Side-chain edits to a minibinder against a PPM-type phosphatase domain

One methionine on the target meets the binder from several directions, touching its first helix, its first strand and its second helix. It belongs to a PPM-type phosphatase domain-containing protein from Pseudonocardiaceae, paired here with a 63-residue minibinder. All structures and binding effects below are computed rather than measured, and may be mistaken.

The target sequence: MLRNEVMSWDTASRQGGRQFNADAVGASMDGDSVVFALADGIGDTMWAGEAARVASDVAARTSTAAGPVEAVLAAQRALDALNTGADTLLVVAMPTEDGYDIAWVGDVRAYVWDGIELKQVTSDQTMAEYFRLHDTVPTPRMEHVVTNSLRTTSEERVGRTSVTGVKSLLLSSDGVHKVVSPEVIQGVLAEEGTTALSRVSTLVDTAMVLGGTDNATAVLITSRT

The starting binder: MTPREKMHEALTQIIDLIQVQDDDGVYMFVEGGKIKLRKNRIPVYMSKKLEALIKRFLDAANE

Here is the predicted structure of the unmutated complex.
Amino acid sequence: MLRNEVMSWDTASRQGGRQFNADAVGASMDGDSVVFALADGIGDTMWAGEAARVASDVAARTSTAAGPVEAVLAAQRALDALNTGADTLLVVAMPTEDGYDIAWVGDVRAYVWDGIELKQVTSDQTMAEYFRLHDTVPTPRMEHVVTNSLRTTSEERVGRTSVTGVKSLLLSSDGVHKVVSPEVIQGVLAEEGTTALSRVSTLVDTAMVLGGTDNATAVLITSRT
Amino acid sequence: MTPREKMHEALTQIIDLIQVQDDDGVYMFVEGGKIKLRKNRIPVYMSKKLEALIKRFLDAANE
């Protein structure tokens, strides 16, 4: 990504029908760049919320020189220091000169929007995805079986990818993307004249209108290029 | 059956046993040689039947 001016970004989050909002967003400056993290805490407890806030904050404060996999591992070490045993899922996005470096654990997602097409660039760490990759048709409910978390991951199990030529990057918790179809998400991003705030607000509000009960969180980052 | 087909069958029975619905989240992790299983972010009761199904899943995964 060619960064000779400040990127535009915004976030929205809704607690939904849970007792706590255990989703958390981290965003922190590293020089002229902003590192983004979205954590989806495991459990409807204050401790899951604490785990998500600690993880997203530590990940977002990790230097871009260290890379997003190290941000995930740093967040893991911070969770290990908590006495609660609480856990979270996580995605981290670090701007590069011509795009983003992305790391993830679980089924928190990143998508790229190029102005025409929305593509998920993370791969969900679920049993359904495992079976698809090994030429076995999963049942629909296997999409809901998550197999990696911040506390249980190792360096080799952290998902990672790099993307270039990105107009917008969308991070979402499953309260958005398991309720709002990719076609609807794309439609929201494609609408001309809307702001980043309007887009993320529409996504989380649509999840609620469609009957979503989980915490729902979206982060949208738009390059001026 | 192949090991992957055995895993698929065992997991299907696990999902049925713990009554996973379309809006549920399920988390299945291995820690310290044991499985942690949560449904809707709440730990699942580990009945003897569930433990047997999980063992079948893990044995197949290790074939």

That methionine is Met127. The binder's first helix covers it along with the target's Tyr130, Phe131 and Met142, a loop passes the target's Arg141, and a strand pairs with the target's backbone at His144 and Val146. Each variant is made from, and compared with, the best design so far, called the reference.

With V20I, the binder's predicted affinity holds steady. Val20, in the binder's loop, rests against the target's Arg141 and hydrogen-bonds to it through the backbone. Isoleucine keeps the contact and loses the bond at no evident cost. The reference stays.

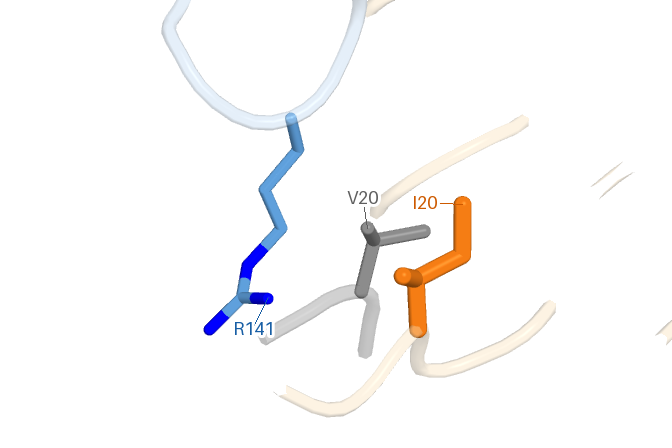
V20I beside the target's Arg141, with the old side chain gray, the new one orange and target residues blue. Here and below, any dashes link polar atoms that lie close in one sampled model; the description keeps to bonds found in a majority of the models.

Modeling suggests that, upon M28I, the binder loses affinity. Its strand residue Met28 lies against the target's Met127 and Val145 and pairs with the backbone of Val146. Isoleucine only grazes Val146, perhaps because a shorter, branched side chain cannot reach the same hydrophobic surface.

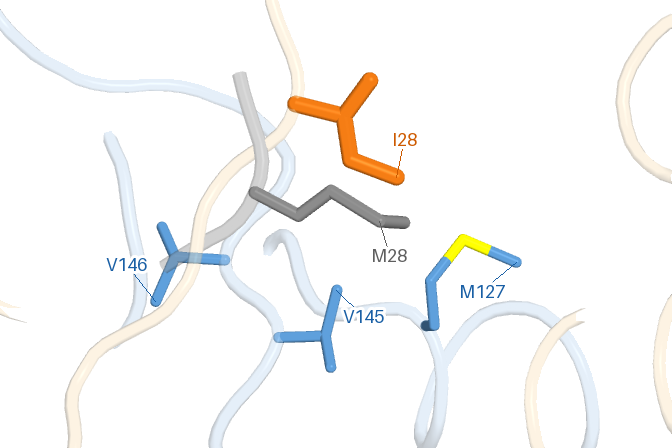
M28I with the target's Met127, Val145 and Val146.

The D22L variant shows essentially unchanged binding in the model. The binder's loop residue Asp22 gives up a salt bridge to the target's Arg141 and a backbone hydrogen bond to His144. The pose shifts and the binder's Asp23 takes over the bridge, which may compensate. The edit is not kept.

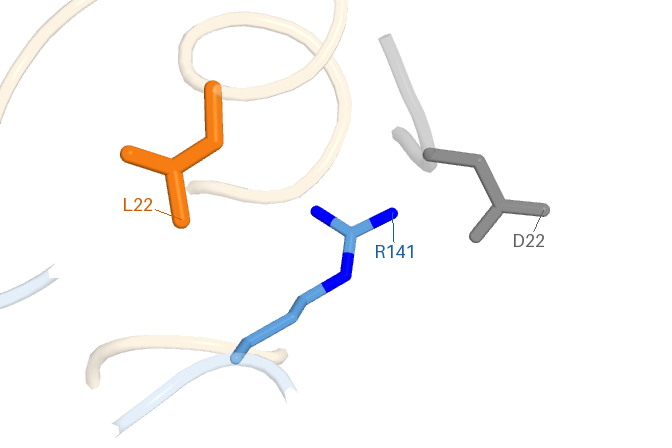
D22L near the target's Arg141, with the old binder laid onto the new pose.

The predicted effect of L11Y on binding is negative. Leu11, on the binder's first helix, sits against the target's Met127 and Met142. Tyrosine also reaches Phe131, but the pose shifts and the binder's Arg4 leaves the target's Tyr130 and His134. The ring may be too bulky here.

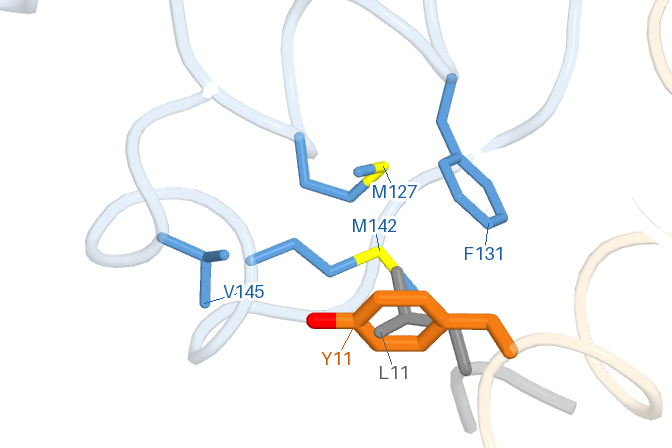
L11Y among the target's Met127, Phe131, Met142 and Val145.

The complex bearing V20R+V26I+R41I is likely looser than the reference complex. Beforehand, the binder's Val20 meets the target's Arg141, its Val26 pairs with the target's backbone, and its Arg41 touches the target's Gly43. The variant cannot be placed reliably, so contacts do not reveal which edit is responsible.

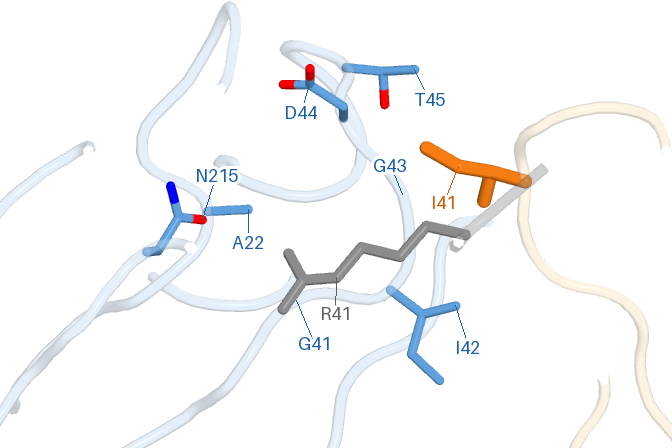
R41I near the target's Ile42, Gly43 and Asp44, with the variant laid onto the reference pose.

Through R4I the binder's first helix is modified, and its predicted affinity rises. Arg4 hydrogen-bonds to the target's Tyr130 and leans on both that ring and His134. Isoleucine drops the bond but adds Phe131, suggesting that this aromatic patch prefers a hydrophobic partner. This variant becomes the reference.

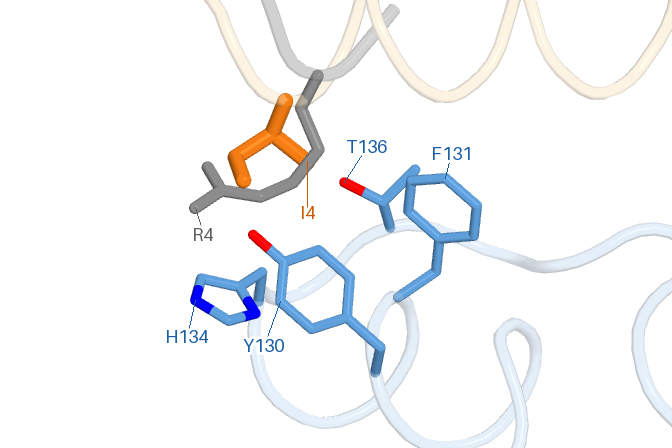
R4I with the target's Tyr130, Phe131, His134 and Thr136.

Modeling suggests that, upon Q21S, the binder retains its affinity. Its loop residue Gln21 only brushes the target's Arg141, and serine makes no lasting contact, so there seems little to lose. Gln21 stays.

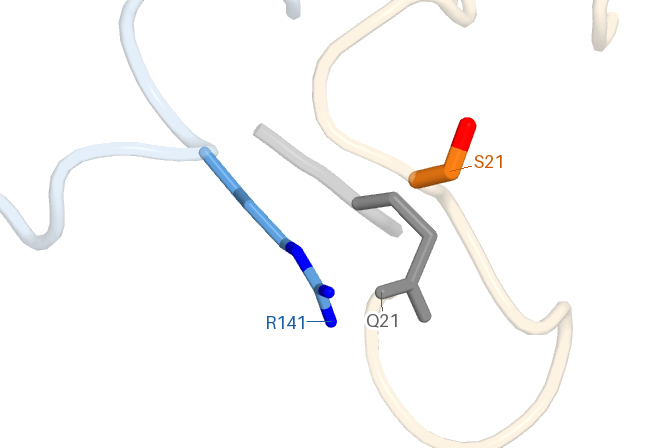
Q21S beside the target's Arg141.

The M7L+F29S+R41L variant shows reduced binding in the model. Leucine preserves the contacts of the binder's Met7 with the target's Tyr130 and Phe131, while binder position 41 moves from the target's Arg18 and Gly43 to Ile42. Serine gives up nearly all the contact that the binder's Phe29 makes with the target's Thr147, Asn148, Ser149 and Thr152. That is a plausible cost, though this variant does not isolate it.

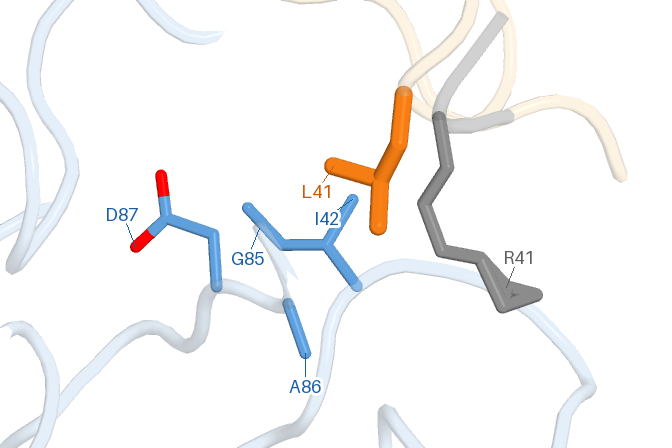
R41L near the target's Ile42, Gly85 and Asp87, with the old binder laid onto the new pose.

The computed effect of L11F on binding is negative. Phenylalanine keeps leucine's contacts with the target's Met127, Phe131 and Met142 and adds Val145, but the binder's Phe29 loses the target's Thr147, Asn148 and Ser149. As with tyrosine, extra bulk here appears to disturb contacts elsewhere.

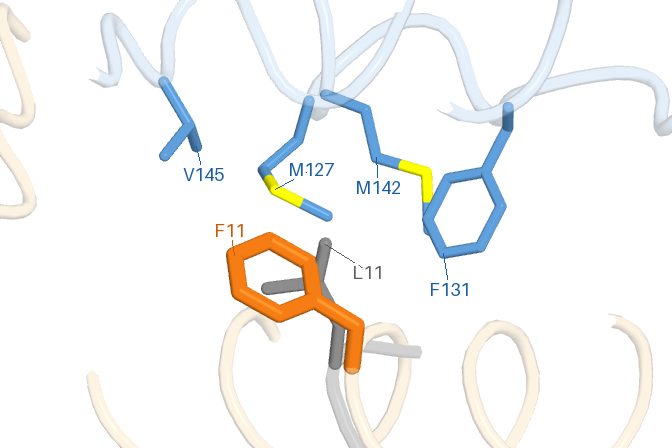
L11F among the target's Met127, Phe131, Met142 and Val145.

The complex bearing H8K is likely about as tight as the reference complex. His8, on the binder's first helix, touches the target's Phe131, Thr136 and Met142 and hydrogen-bonds to the backbone of Val137. Lysine, with its long stem and polar tip, retains all but Thr136. The reference is unchanged.

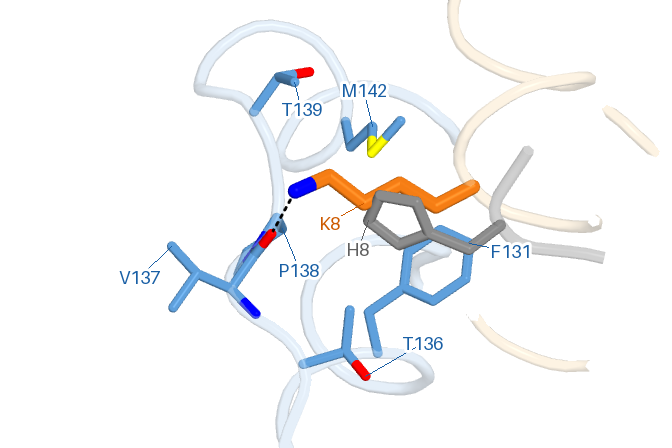
H8K with the target's Phe131, Thr136, Val137 and Met142.

With H8Y at the same position, predicted affinity holds steady. Tyrosine reproduces histidine's contacts, including the bond to the target's Val137. The position seems to accept different side chains that combine packing surface with a hydrogen-bond donor. His8 stays.

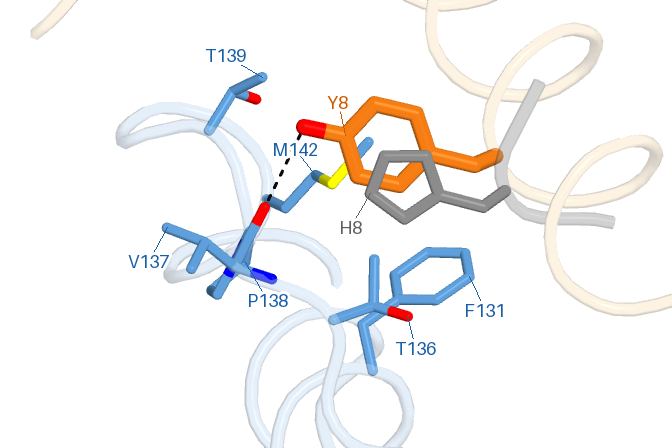
H8Y with the target's Phe131, Thr136, Val137 and Met142.

Modeling suggests that, upon F29N, the binder loses a great deal of affinity. The ring of its strand residue Phe29 covers the target's Thr147, Asn148, Ser149 and Thr152, and with asparagine no dependable binding arrangement emerges. A small polar side chain probably cannot replace that broad surface.

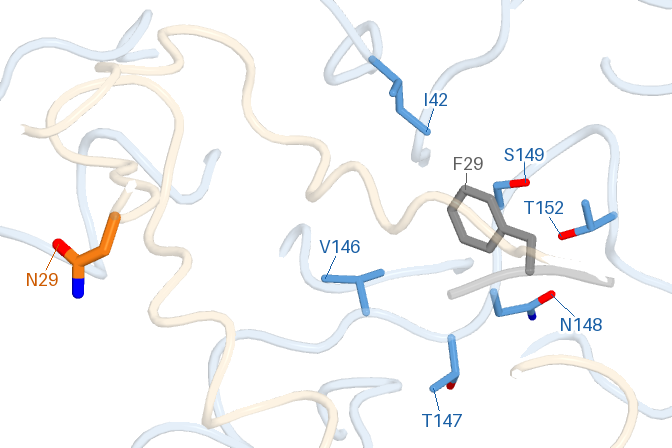
F29N near the target's Thr147, Asn148, Ser149 and Thr152, with the variant laid onto the reference pose.

The H8W+V20K+V30R variant shows sharply reduced binding in the model. It enlarges the binder's His8 beside the target's Phe131, puts a positive charge near the target's Arg141, and adds another at a strand position with no stable target contact. The binder's placement becomes uncertain, and no single edit can be blamed.

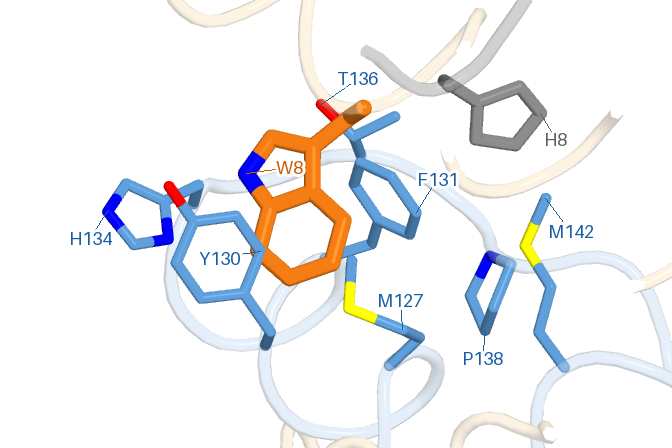
H8W near the target's Phe131, Thr136 and Met142, with the variant laid onto the reference pose.

The predicted effect of M7S+L11P+D23N on binding is strongly negative. The binder's Met7 and Leu11 cover the target's aromatic and methionine patch, while its Asp23 only skims the target's Lys178. Serine removes hydrophobic surface and proline tends to break helices, but without a trustworthy structure these remain possible causes.

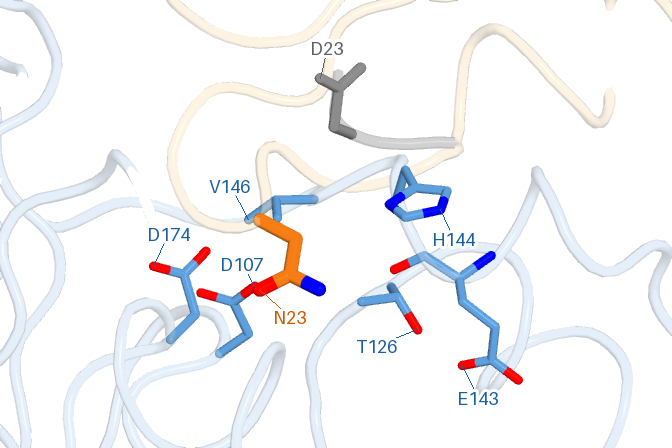
D23N near the target's Asp107, His144 and Asp174, with the variant laid onto the reference pose.

The complex bearing G25K is likely far tighter than the reference complex. Gly25, in the binder's loop, hardly reaches the target's His144. Lysine extends to form salt bridges with the target's Asp40, Asp107 and Asp174. Placing a positive charge in this acidic cluster probably explains the gain, and the variant becomes the reference.

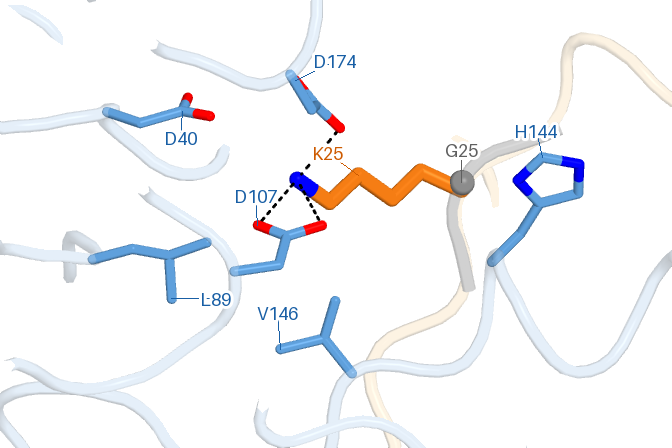
G25K with the target's Asp40, Asp107, His144 and Asp174.

Through I4M the first helix is modified again, and predicted affinity holds steady. Methionine meets the same target residues as isoleucine, namely Tyr130, Phe131, His134 and Thr136, so hydrophobic character may matter more than exact shape. The reference keeps Ile4.

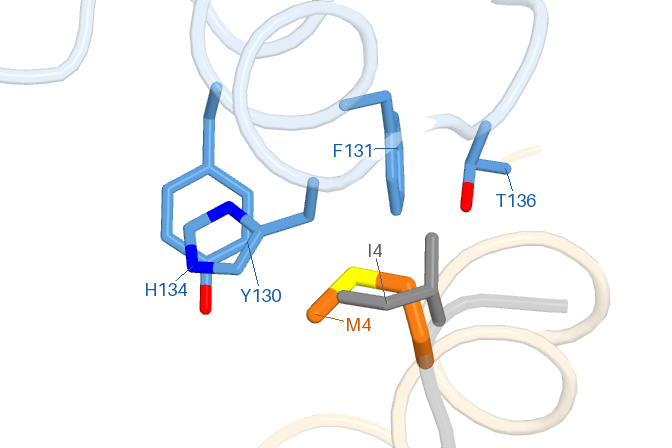
I4M with the target's Tyr130, Phe131, His134 and Thr136.

Modeling suggests that, upon L11S, the binder loses affinity. Serine still touches the target's Met127 but no longer Met142, and the binder's Ile4 loses the target's Tyr130 and Phe131. Taken with the aromatic variants, this points to a space suited to a medium-sized hydrophobic side chain.

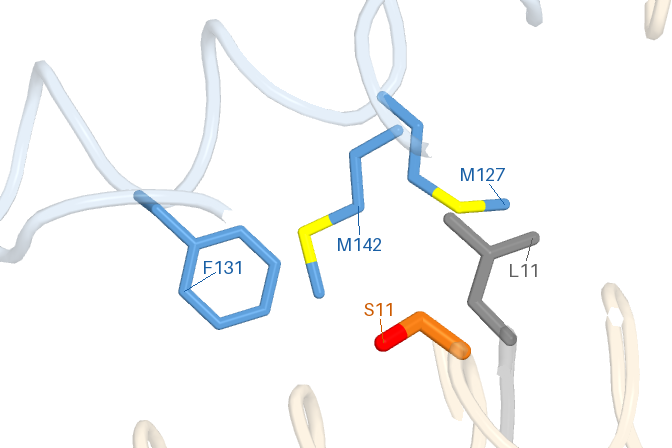
L11S among the target's Met127, Phe131 and Met142.

The I4V+Y27V+R41G variant shows improved binding in the model. The binder's Val4 keeps the target's Phe131 and His134 but not Tyr130 or Thr136. On the strand, Val27 keeps the target's Val146 and trades Ile42 for Ser149. Glycine removes the bonds from the binder's Arg41 to the target's Gly43 and Asp214. Elsewhere, the binder's Asp23 gains a backbone hydrogen bond to the target's Arg18, and its Lys25 gains the target's Ile42 while losing Asp40. Smaller side chains may let the binder settle differently, but the contacts do not clearly explain the gain or credit one edit. All three are carried forward.

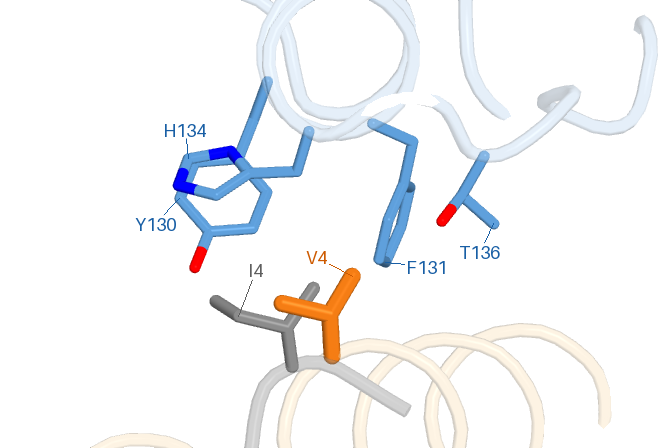
I4V with the target's Tyr130, Phe131, His134 and Thr136.

That variant is the best overall. It differs from the start by R4V+G25K+Y27V+R41G and is predicted to bind far better, with a confidently modeled interface.

The final binder: MTPVEKMHEALTQIIDLIQVQDDDKVVMFVEGGKIKLRKNGIPVYMSKKLEALIKRFLDAANE

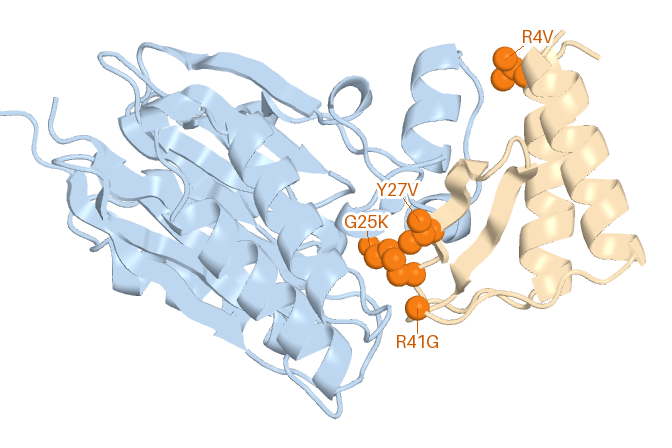
The whole final complex, with the target pale blue, the binder pale orange and side chains that differ from the start as orange spheres.

The predictions favor a binder with lysine at position 25, reaching the target's Asp107 and Asp174. Along the first helix, they favor a hydrophobic residue at position 4 against the target's Phe131 and His134, and leucine at 11 against its Met127 and Met142. Binder position 8 accepts histidine, lysine or tyrosine, each able to bond to the target's backbone. On the strand, the favored design keeps backbone pairing through positions 26 and 28, with methionine at 28 and phenylalanine at 29.

The binder's loop positions 20 to 22 tolerate the single edits tried, without predicted benefit. The changes the predictions advise against are an aromatic ring or serine at position 11, branched isoleucine at 28, and a small polar side chain at 29.